Substitutions in a minibinder against a Bifidobacterium cold shock protein

The target is a cold shock protein from Bifidobacterium, a member of a family known for binding single-stranded nucleic acids. The sequence used here may represent just one domain.

Target sequence: MPSGRIRWFDAKKGYGFIAGDDGKDVFLPQTALPQGVRNPRKGAKVEYSVIEGNRGQVAMGVTMVASAPSLVKATRPKPDDMAAIVEDLIKLLDSAGNGLRRHRYPSSADSRKLATLLRAVADDFDVQD

The site lies largely on the target's strands, which present the nonpolar side chains of F27, P29, I51, V58 and M60. Beside them are a short helical turn (Q30, T31 and A32) and loops carrying K13, R38, G53, N54, R55 and G61. All structures and effects on binding described here were computed, from predicted complexes and their interface scores, and none was measured.

The starting binder had 67 residues and met the target with two helices.

Starting sequence: SMSKKEQMDALSDEFFREFEKLQKKIEEMRRENAGGEDDEELEEKIAKMAQKFMRKFMKKKRKIENQ

Here is the predicted structure of the unmutated complex.
């Protein structure tokens, strides 16, 4: 089954391209994306089937192959621990919101910390059963 | 008679023509919902259209491959 990584995807245009592991670029229509995936990130690992024609390859069915979704999901926090993480996230967002009302973004370090936590929490909620 | 390659080329051409039409229809549907945010009902309808579109082409591809 062909595999590659997202080169880019433009959600407004509704298409992008995959850099195939075999070195071939593959047209990625939004219709080939799995349900719930509207804007796949650049560099995301994918598996797909193709239609190959004179204009090159078109992806038909794309599966997101997260770097280690099963490994990450196997370490998902217990509900009680996740609740504590969510409480900490709420405090960080509230503090960031207060600063933004005063026309200040968090520092680069605090912004990176917030972004990392947001992404981790999103992944923990988005676990496939 | 058409070879499997010639049939795949024709299927690819059909895909791009129909995909362009679908994209224009989706854009139109979202424009007519202007002022609305992500309407869950609208996005579900769009997802079903995209699913039906892709199933059509997957089926045609499979038919060519199984000749």
């Amino acid at each position: 089954m062909p595999s590659g990584r997202i080169r880019w995807f433009d959600a407004k245009k509704g298409y992008g391209f995959i850099a195939g592991d075999d070195g071939k670029d593959v047209f990625l229509p939004q219709t080939a994306l799995p349900q719930g995936v509207r804007n796949p990130r650049k560099g995301a690992k994918v598996e797909y089937s193709v239609i190959e024609g004179n204009r090159g390859q078109v992806a038909m069915g794309v599966t997101m192959v997260a770097s280690a979704p099963s490994l990450v999901k196997a370490t998902r926090p217990k509900p009680d621990d996740m609740a504590a993480i969510v409480e900490d996230l709420i405090k960080l967002l509230d503090s960031a919101g207060n600063g933004l009302r005063r026309h200040r973004y968090p520092s680069s370090a605090d912004s990176r910390k917030l972004a990392t936590l947001l992404r981790a929490v999103a992944d923990d909620f988005d676990v496939q059963d | 008679s058409m070879s499997k390659k010639e049939q795949m080329d024709a299927l690819s051409d059909e895909f791009f023509r129909e995909f362009e039409k679908l994209q224009k229809k989706i854009e139109e549907m979202r424009r007519e919902n202007a002022g609305g945010e992500d309407d869950e009902e609208l996005e579900e309808k769009i997802a079903k259209m995209a699913q039906k579109f892709m199933r059509k082409f997957m089926k045609k591809k499979r038919k060519i491959e199984n000749q």

Its first helix laid F15, F16 and F19 against the region around target F27, with polar contacts on either side. Its second helix ran past target T31, M60 and I51. Each trial was built on, and compared with, the current lead, which was initially this design.

Trial 1 combined F19→H and K63→A. Binder F19, in the first helix, rested on target F27, P29 and T31, while K63, in the second, had no lasting contact. The pair was computed to be strongly unfavorable, and the variant could not be placed reliably on the target. Histidine is smaller and more polar than phenylalanine and probably suited this nonpolar patch poorly, although a contribution from K63→A could not be excluded.

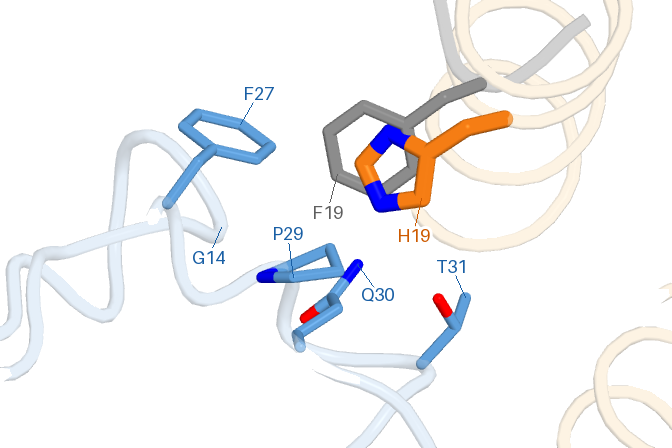
Binder F19→H beside target G14, F27, P29, Q30 and T31, with the old side chain in gray, the new one in orange and target residues in blue. Here and below, any dashes link polar atoms that lie close in one sampled model; the description keeps to bonds found in a majority of the models.

Trial 2 made F16→E and Q23→M in the first helix. Binder F16 lay against target F27, R55 and V58, and Q23 hydrogen-bonded to target Q30 and the backbone of K13. The modelled interface deteriorated sharply, leaving no dependable binding geometry. A carboxylate would be costly to bury against F27 and V58, even with R55 nearby, but the loss of the glutamine's hydrogen bonds was also a possible cause.

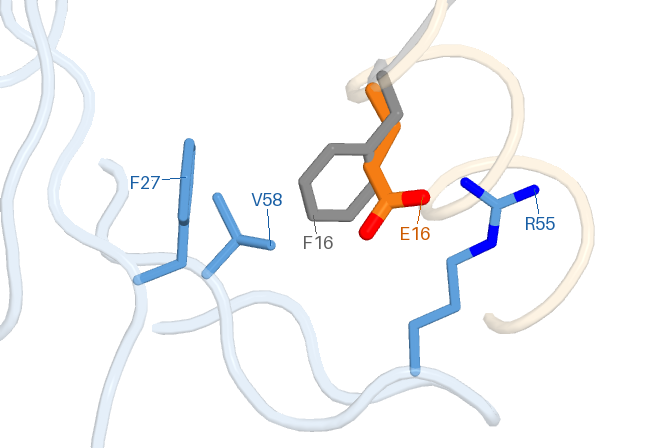
Binder F16→E with target F27, R55 and V58, the two designs superimposed.

Trial 3 introduced F53→Y alone, at a second-helix position that touched target T31. The variant was inferior by the score, and its placement became uncertain. Tyrosine adds only a hydroxyl, so that group may have lacked room or a hydrogen-bonding partner, either at the interface or between the binder's helices.

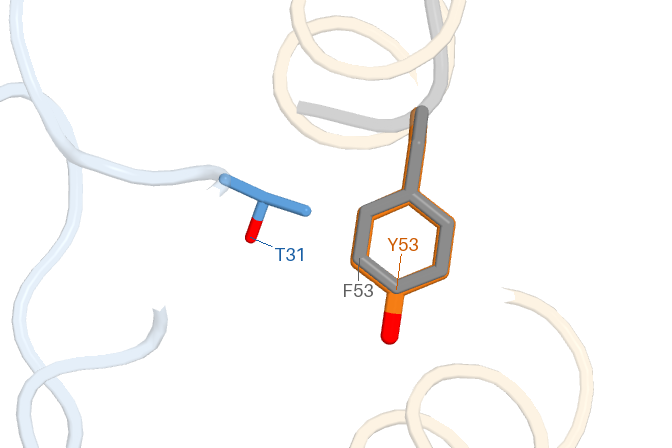
Binder F53→Y next to target T31.

Trial 4 paired A50→L with M54→F, one turn apart on the second helix. Binder A50 touched target T31, and M54 fitted against target T31, A32 and M60. Together they were predicted to be highly deleterious, and no trustworthy complex emerged. Both substitutions added bulk near the same threonine, so crowding was plausible, but this trial could not show whether one or both were responsible.

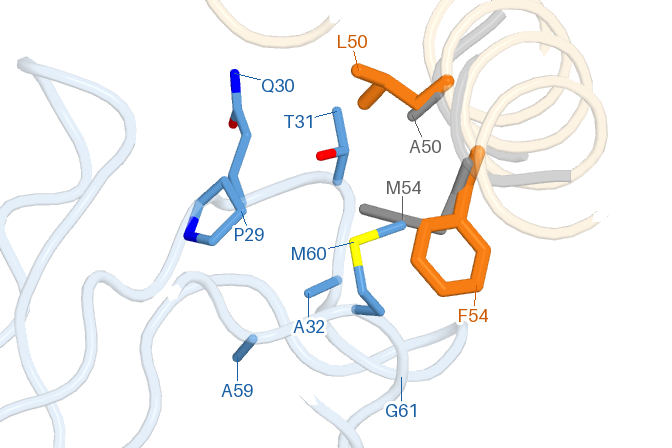
Binder M54→F and A50→L near target P29, Q30, T31, A32, M60 and G61, the two designs superimposed.

In trial 5, the substitutions were E32→R and A50→R. Binder E32, in the first helix, made no consistent contact, whereas A50 sat against target T31. The result was far inferior by the score, with no well-defined docking. A long, charged arginine may have been hard to accommodate beside T31, and the charge reversal at binder position 32 could have disturbed the binder itself.

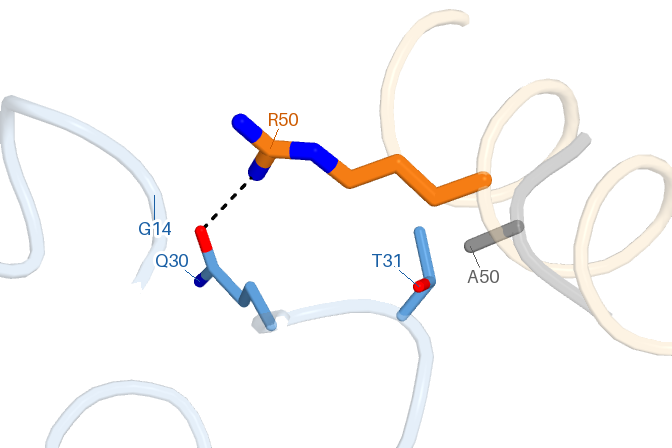
Binder A50→R with target G14, Q30 and T31.

Trial 6 tested D9→H and I26→Q, both in the first helix. Binder D9 nestled against target G53 and N54 and hydrogen-bonded to the N54 backbone, while I26 only grazed target Q30. This pair was computed to be unfavorable, and the binder's position was left in doubt. Aspartate is a compact acceptor for backbone amides in a loop, a role histidine may fill less well. Replacing isoleucine with a polar residue might also have loosened the binder's own packing.

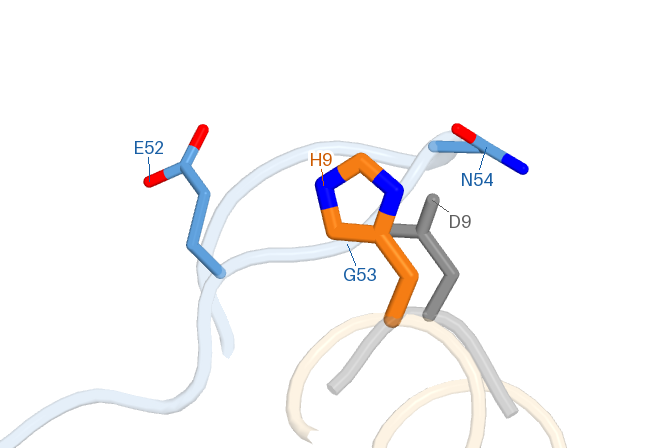
Binder D9→H at the target loop formed by E52, G53 and N54.

Trial 7 combined F15→V with M54→F. Binder F15, in the first helix, covered target F27, P29 and V58, and M54 contacted target T31, A32 and M60. The modelled interface deteriorated severely, and no credible arrangement was found. Valine has less reach than phenylalanine and favors helices less, while a rigid ring at position 54 may not fit where a flexible chain did. Either could account for the result.

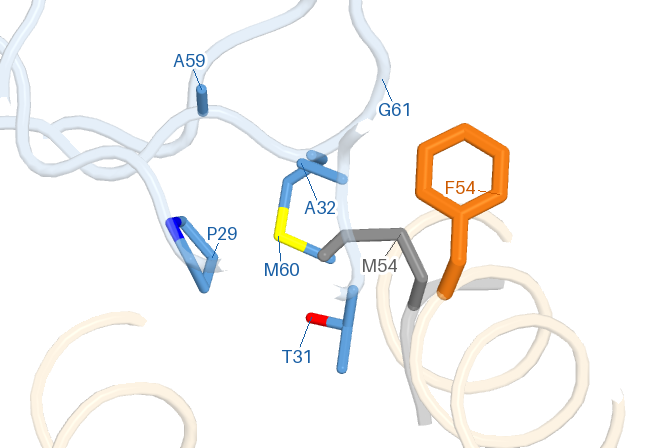
Binder M54→F among target P29, T31, A32, A59, M60 and G61.

Trial 8 made the single substitution F16→I, replacing the binder ring that met target F27, R55 and V58. It was predicted to be strongly deleterious, and the complex was no longer reliably defined. Hydrophobicity alone was evidently insufficient, perhaps because isoleucine branches close to the backbone and offers no flat face.

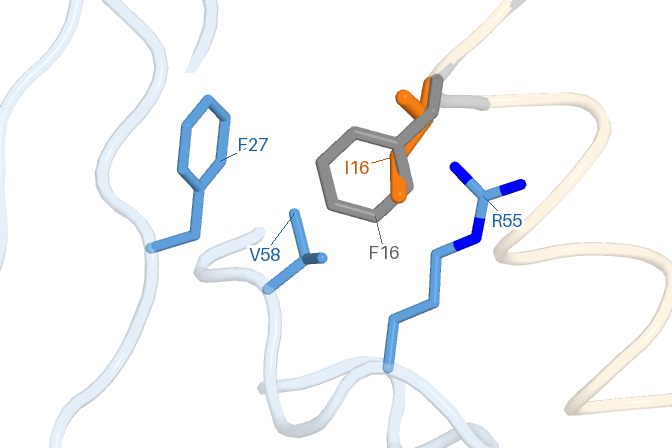
Binder F16→I with target F27, R55 and V58, the two designs superimposed.

Trial 9 tried F16→L at the same contact with target F27, R55 and V58. Leucine was computed to be very unfavorable too, again without a convincing placement. Since it is well suited to helices, branching near the backbone could not be the whole explanation. Glutamate, isoleucine and leucine all lack the broad aromatic ring, which suggests that its size and shape mattered here.

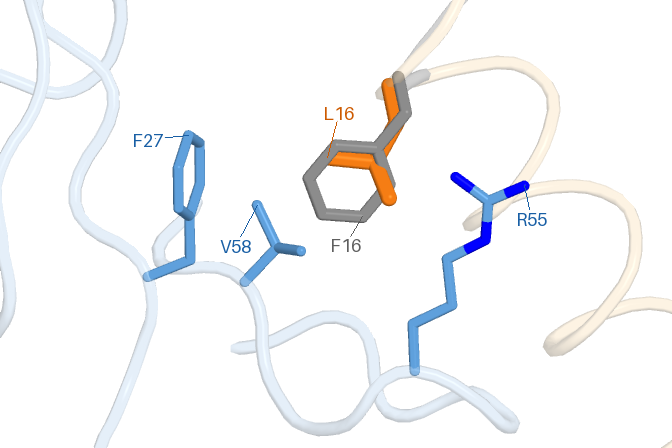
Binder F16→L with target F27, R55 and V58, the two designs superimposed.

Trial 10 brought together F19→L and M54→R. Binder F19 contacted target F27, P29 and T31, and M54 contacted target T31, A32 and M60. By the score the variant was greatly inferior, and its docking was unresolved. Leucine may have covered the nonpolar patch incompletely, or arginine may have been too large or wrongly charged for its surroundings.

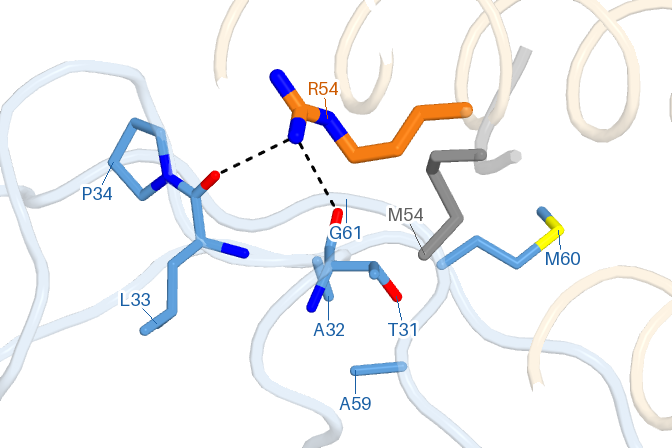
Binder M54→R near target T31, A32, L33, P34, A59, M60 and G61.

Trial 11 made A50→L by itself, where the binder's alanine touched target T31. The modelled interface improved, and this variant became the current lead. Leucine kept the T31 contact and also reached target Q30, probably filling space that alanine had left open. In hindsight, the loss in trial 4 pointed to M54→F, alone or through crowding with the leucine.

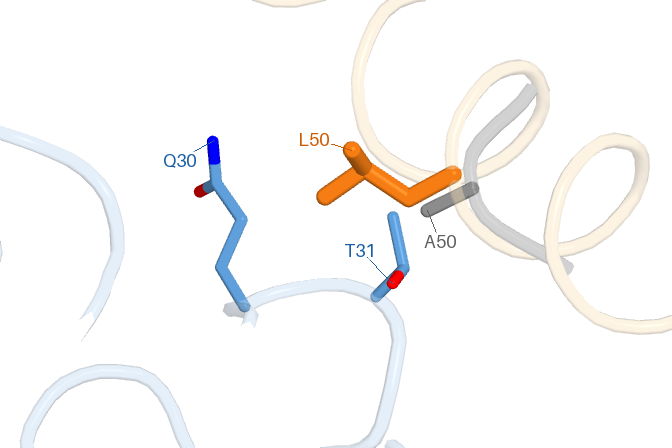
Binder A50→L against target Q30 and T31.

Trial 12 added Q23→M and M54→E to the lead carrying L50. Binder Q23 had hydrogen-bonded to target Q30 and the K13 backbone, and M54 had lain against target T31, A32 and M60. The combination was predicted to be strongly beneficial, and both substitutions were carried into the current lead. M23 now rested on target G14. E54 stayed against target T31 and formed a hydrogen bond to the backbone of target G61, while binder F16 lost its contact with target R55.

Glutamate may have anchored the second helix to an exposed backbone amide, which neither phenylalanine nor arginine is suited to do. Methionine may have helped by covering the surface at the glycine. Neither was tested alone, so the credit could not be divided, but the result made F16→E the likelier source of trouble in trial 2.

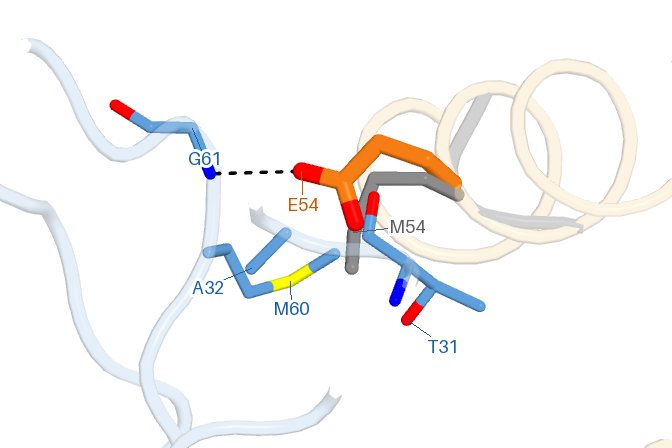
Binder M54→E with target T31, A32, M60 and G61, the two designs superimposed.

Trial 13 made K21→R at a first-helix position with no persistent target contact. The substitution was predicted to be neutral and was not kept. Arginine likewise stayed clear of the target, as might be expected for an exchange of like charges away from the site. Binder F16 regained its contact with target R55 without evident benefit.

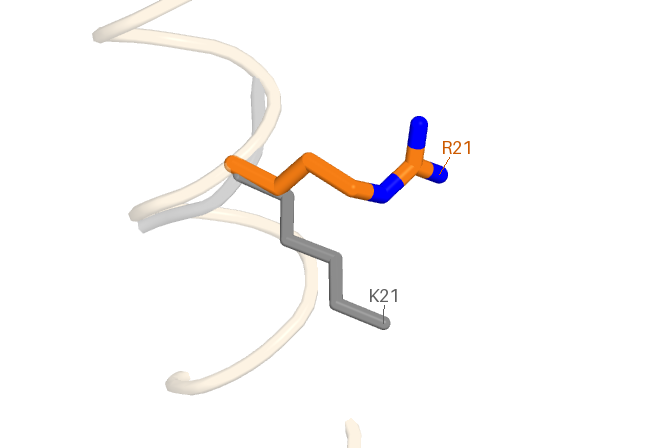
Binder K21→R, with no target residue near enough to be drawn.

Trial 14 examined E43→Q in the second helix. In the current lead, binder E43 formed a salt bridge with target R38. The modelled interface was about as good as before, and the lead was retained. Glutamine hydrogen-bonded to the same arginine, suggesting that a neutral polar partner was sufficient at this position.

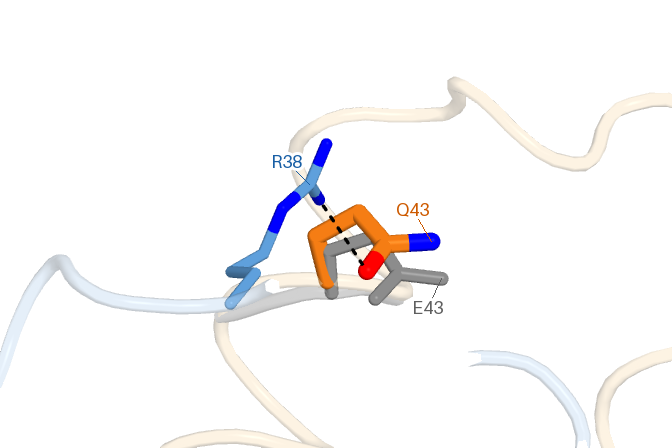
Binder E43→Q beside target R38.

Trial 15 combined Q51→H and E54→Q in the second helix. Binder Q51 only brushed target Q35, while E54 touched target T31 and hydrogen-bonded to the G61 backbone. The pair was computed to be markedly unfavorable and was discarded. H51 made no stable contact, and Q54 remained against target T31 but bonded to the backbones of target T31 and M60 instead of G61.

Elsewhere, binder F15 and F16 gained contacts with target M60 and R55, respectively. However, binder K5 and D9 each lost a hydrogen bond to target N54, and the salt bridge from binder E43 to target R38 disappeared. Glutamine can donate hydrogen bonds as well as accept them, and its new partners may have shifted the whole binder, although the histidine could also have contributed.

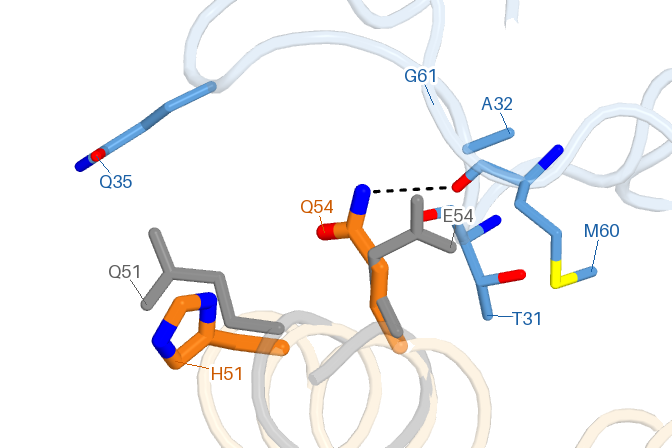
Binder E54→Q and Q51→H with target T31, A32, Q35, M60 and G61.

Trial 16 paired L11→D with L50→I. Binder L11, in the first helix, leaned on target I51, and L50 met target Q30 and T31. The variant proved far inferior by the score and could not be positioned with any certainty. Aspartate put a charge against a nonpolar side chain, and isoleucine may not have reproduced leucine's reach. Their effects could not be separated.

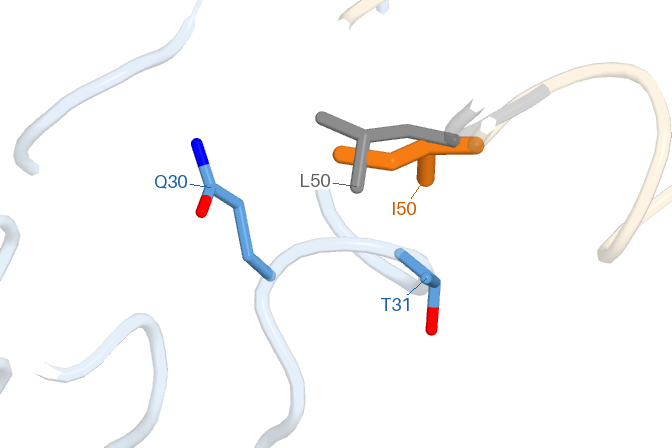
Binder L50→I with target Q30 and T31, the two designs superimposed.

The best design overall came from trial 12 and carried Q23→M, A50→L and M54→E. It was far superior to the start by the score, and its interface was predicted with confidence.

Final sequence: SMSKKEQMDALSDEFFREFEKLMKKIEEMRRENAGGEDDEELEEKIAKMLQKFERKFMKKKRKIENQ

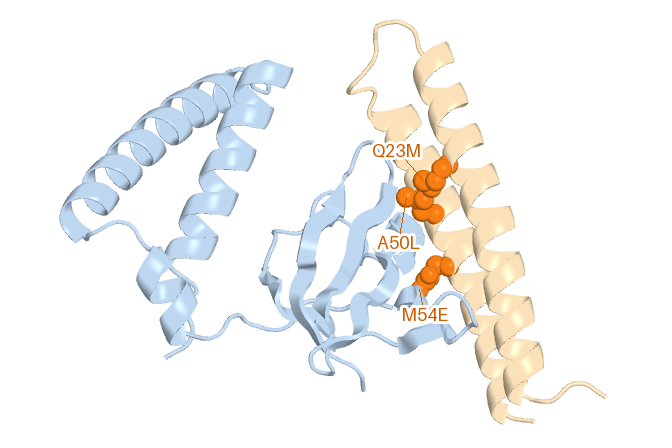
The whole final complex, with the target in pale blue, the binder in pale orange and side chains that differ from the start as orange spheres.

For this target, the predictions favor phenylalanines at binder positions 15, 16 and 19, covering target F27, P29 and V58, with F19 also reaching target Y15 and T31. The evidence is firmest at position 16, where even isoleucine and leucine were poor replacements, whereas positions 15 and 19 were only changed in pairs. Around target Q30 and T31, they favor leucine over alanine at binder position 50 and phenylalanine over tyrosine at 53. They also favor the combination of binder M23 against target G14 and binder E54 bonded to the target G61 backbone.

At the edges, the preferred model keeps binder K5 and D9 at target N54, nonpolar L11 on target I51, and the untested M58 and K61 against target M60 and V50/I51, respectively. Either glutamate or glutamine at binder position 43 appears to suit target R38. The predictions argue against shrinking the central rings or placing charge on the nonpolar contacts. With the caution that paired substitutions require, they also discourage phenylalanine, arginine or glutamine at binder position 54, and arginine or isoleucine at position 50.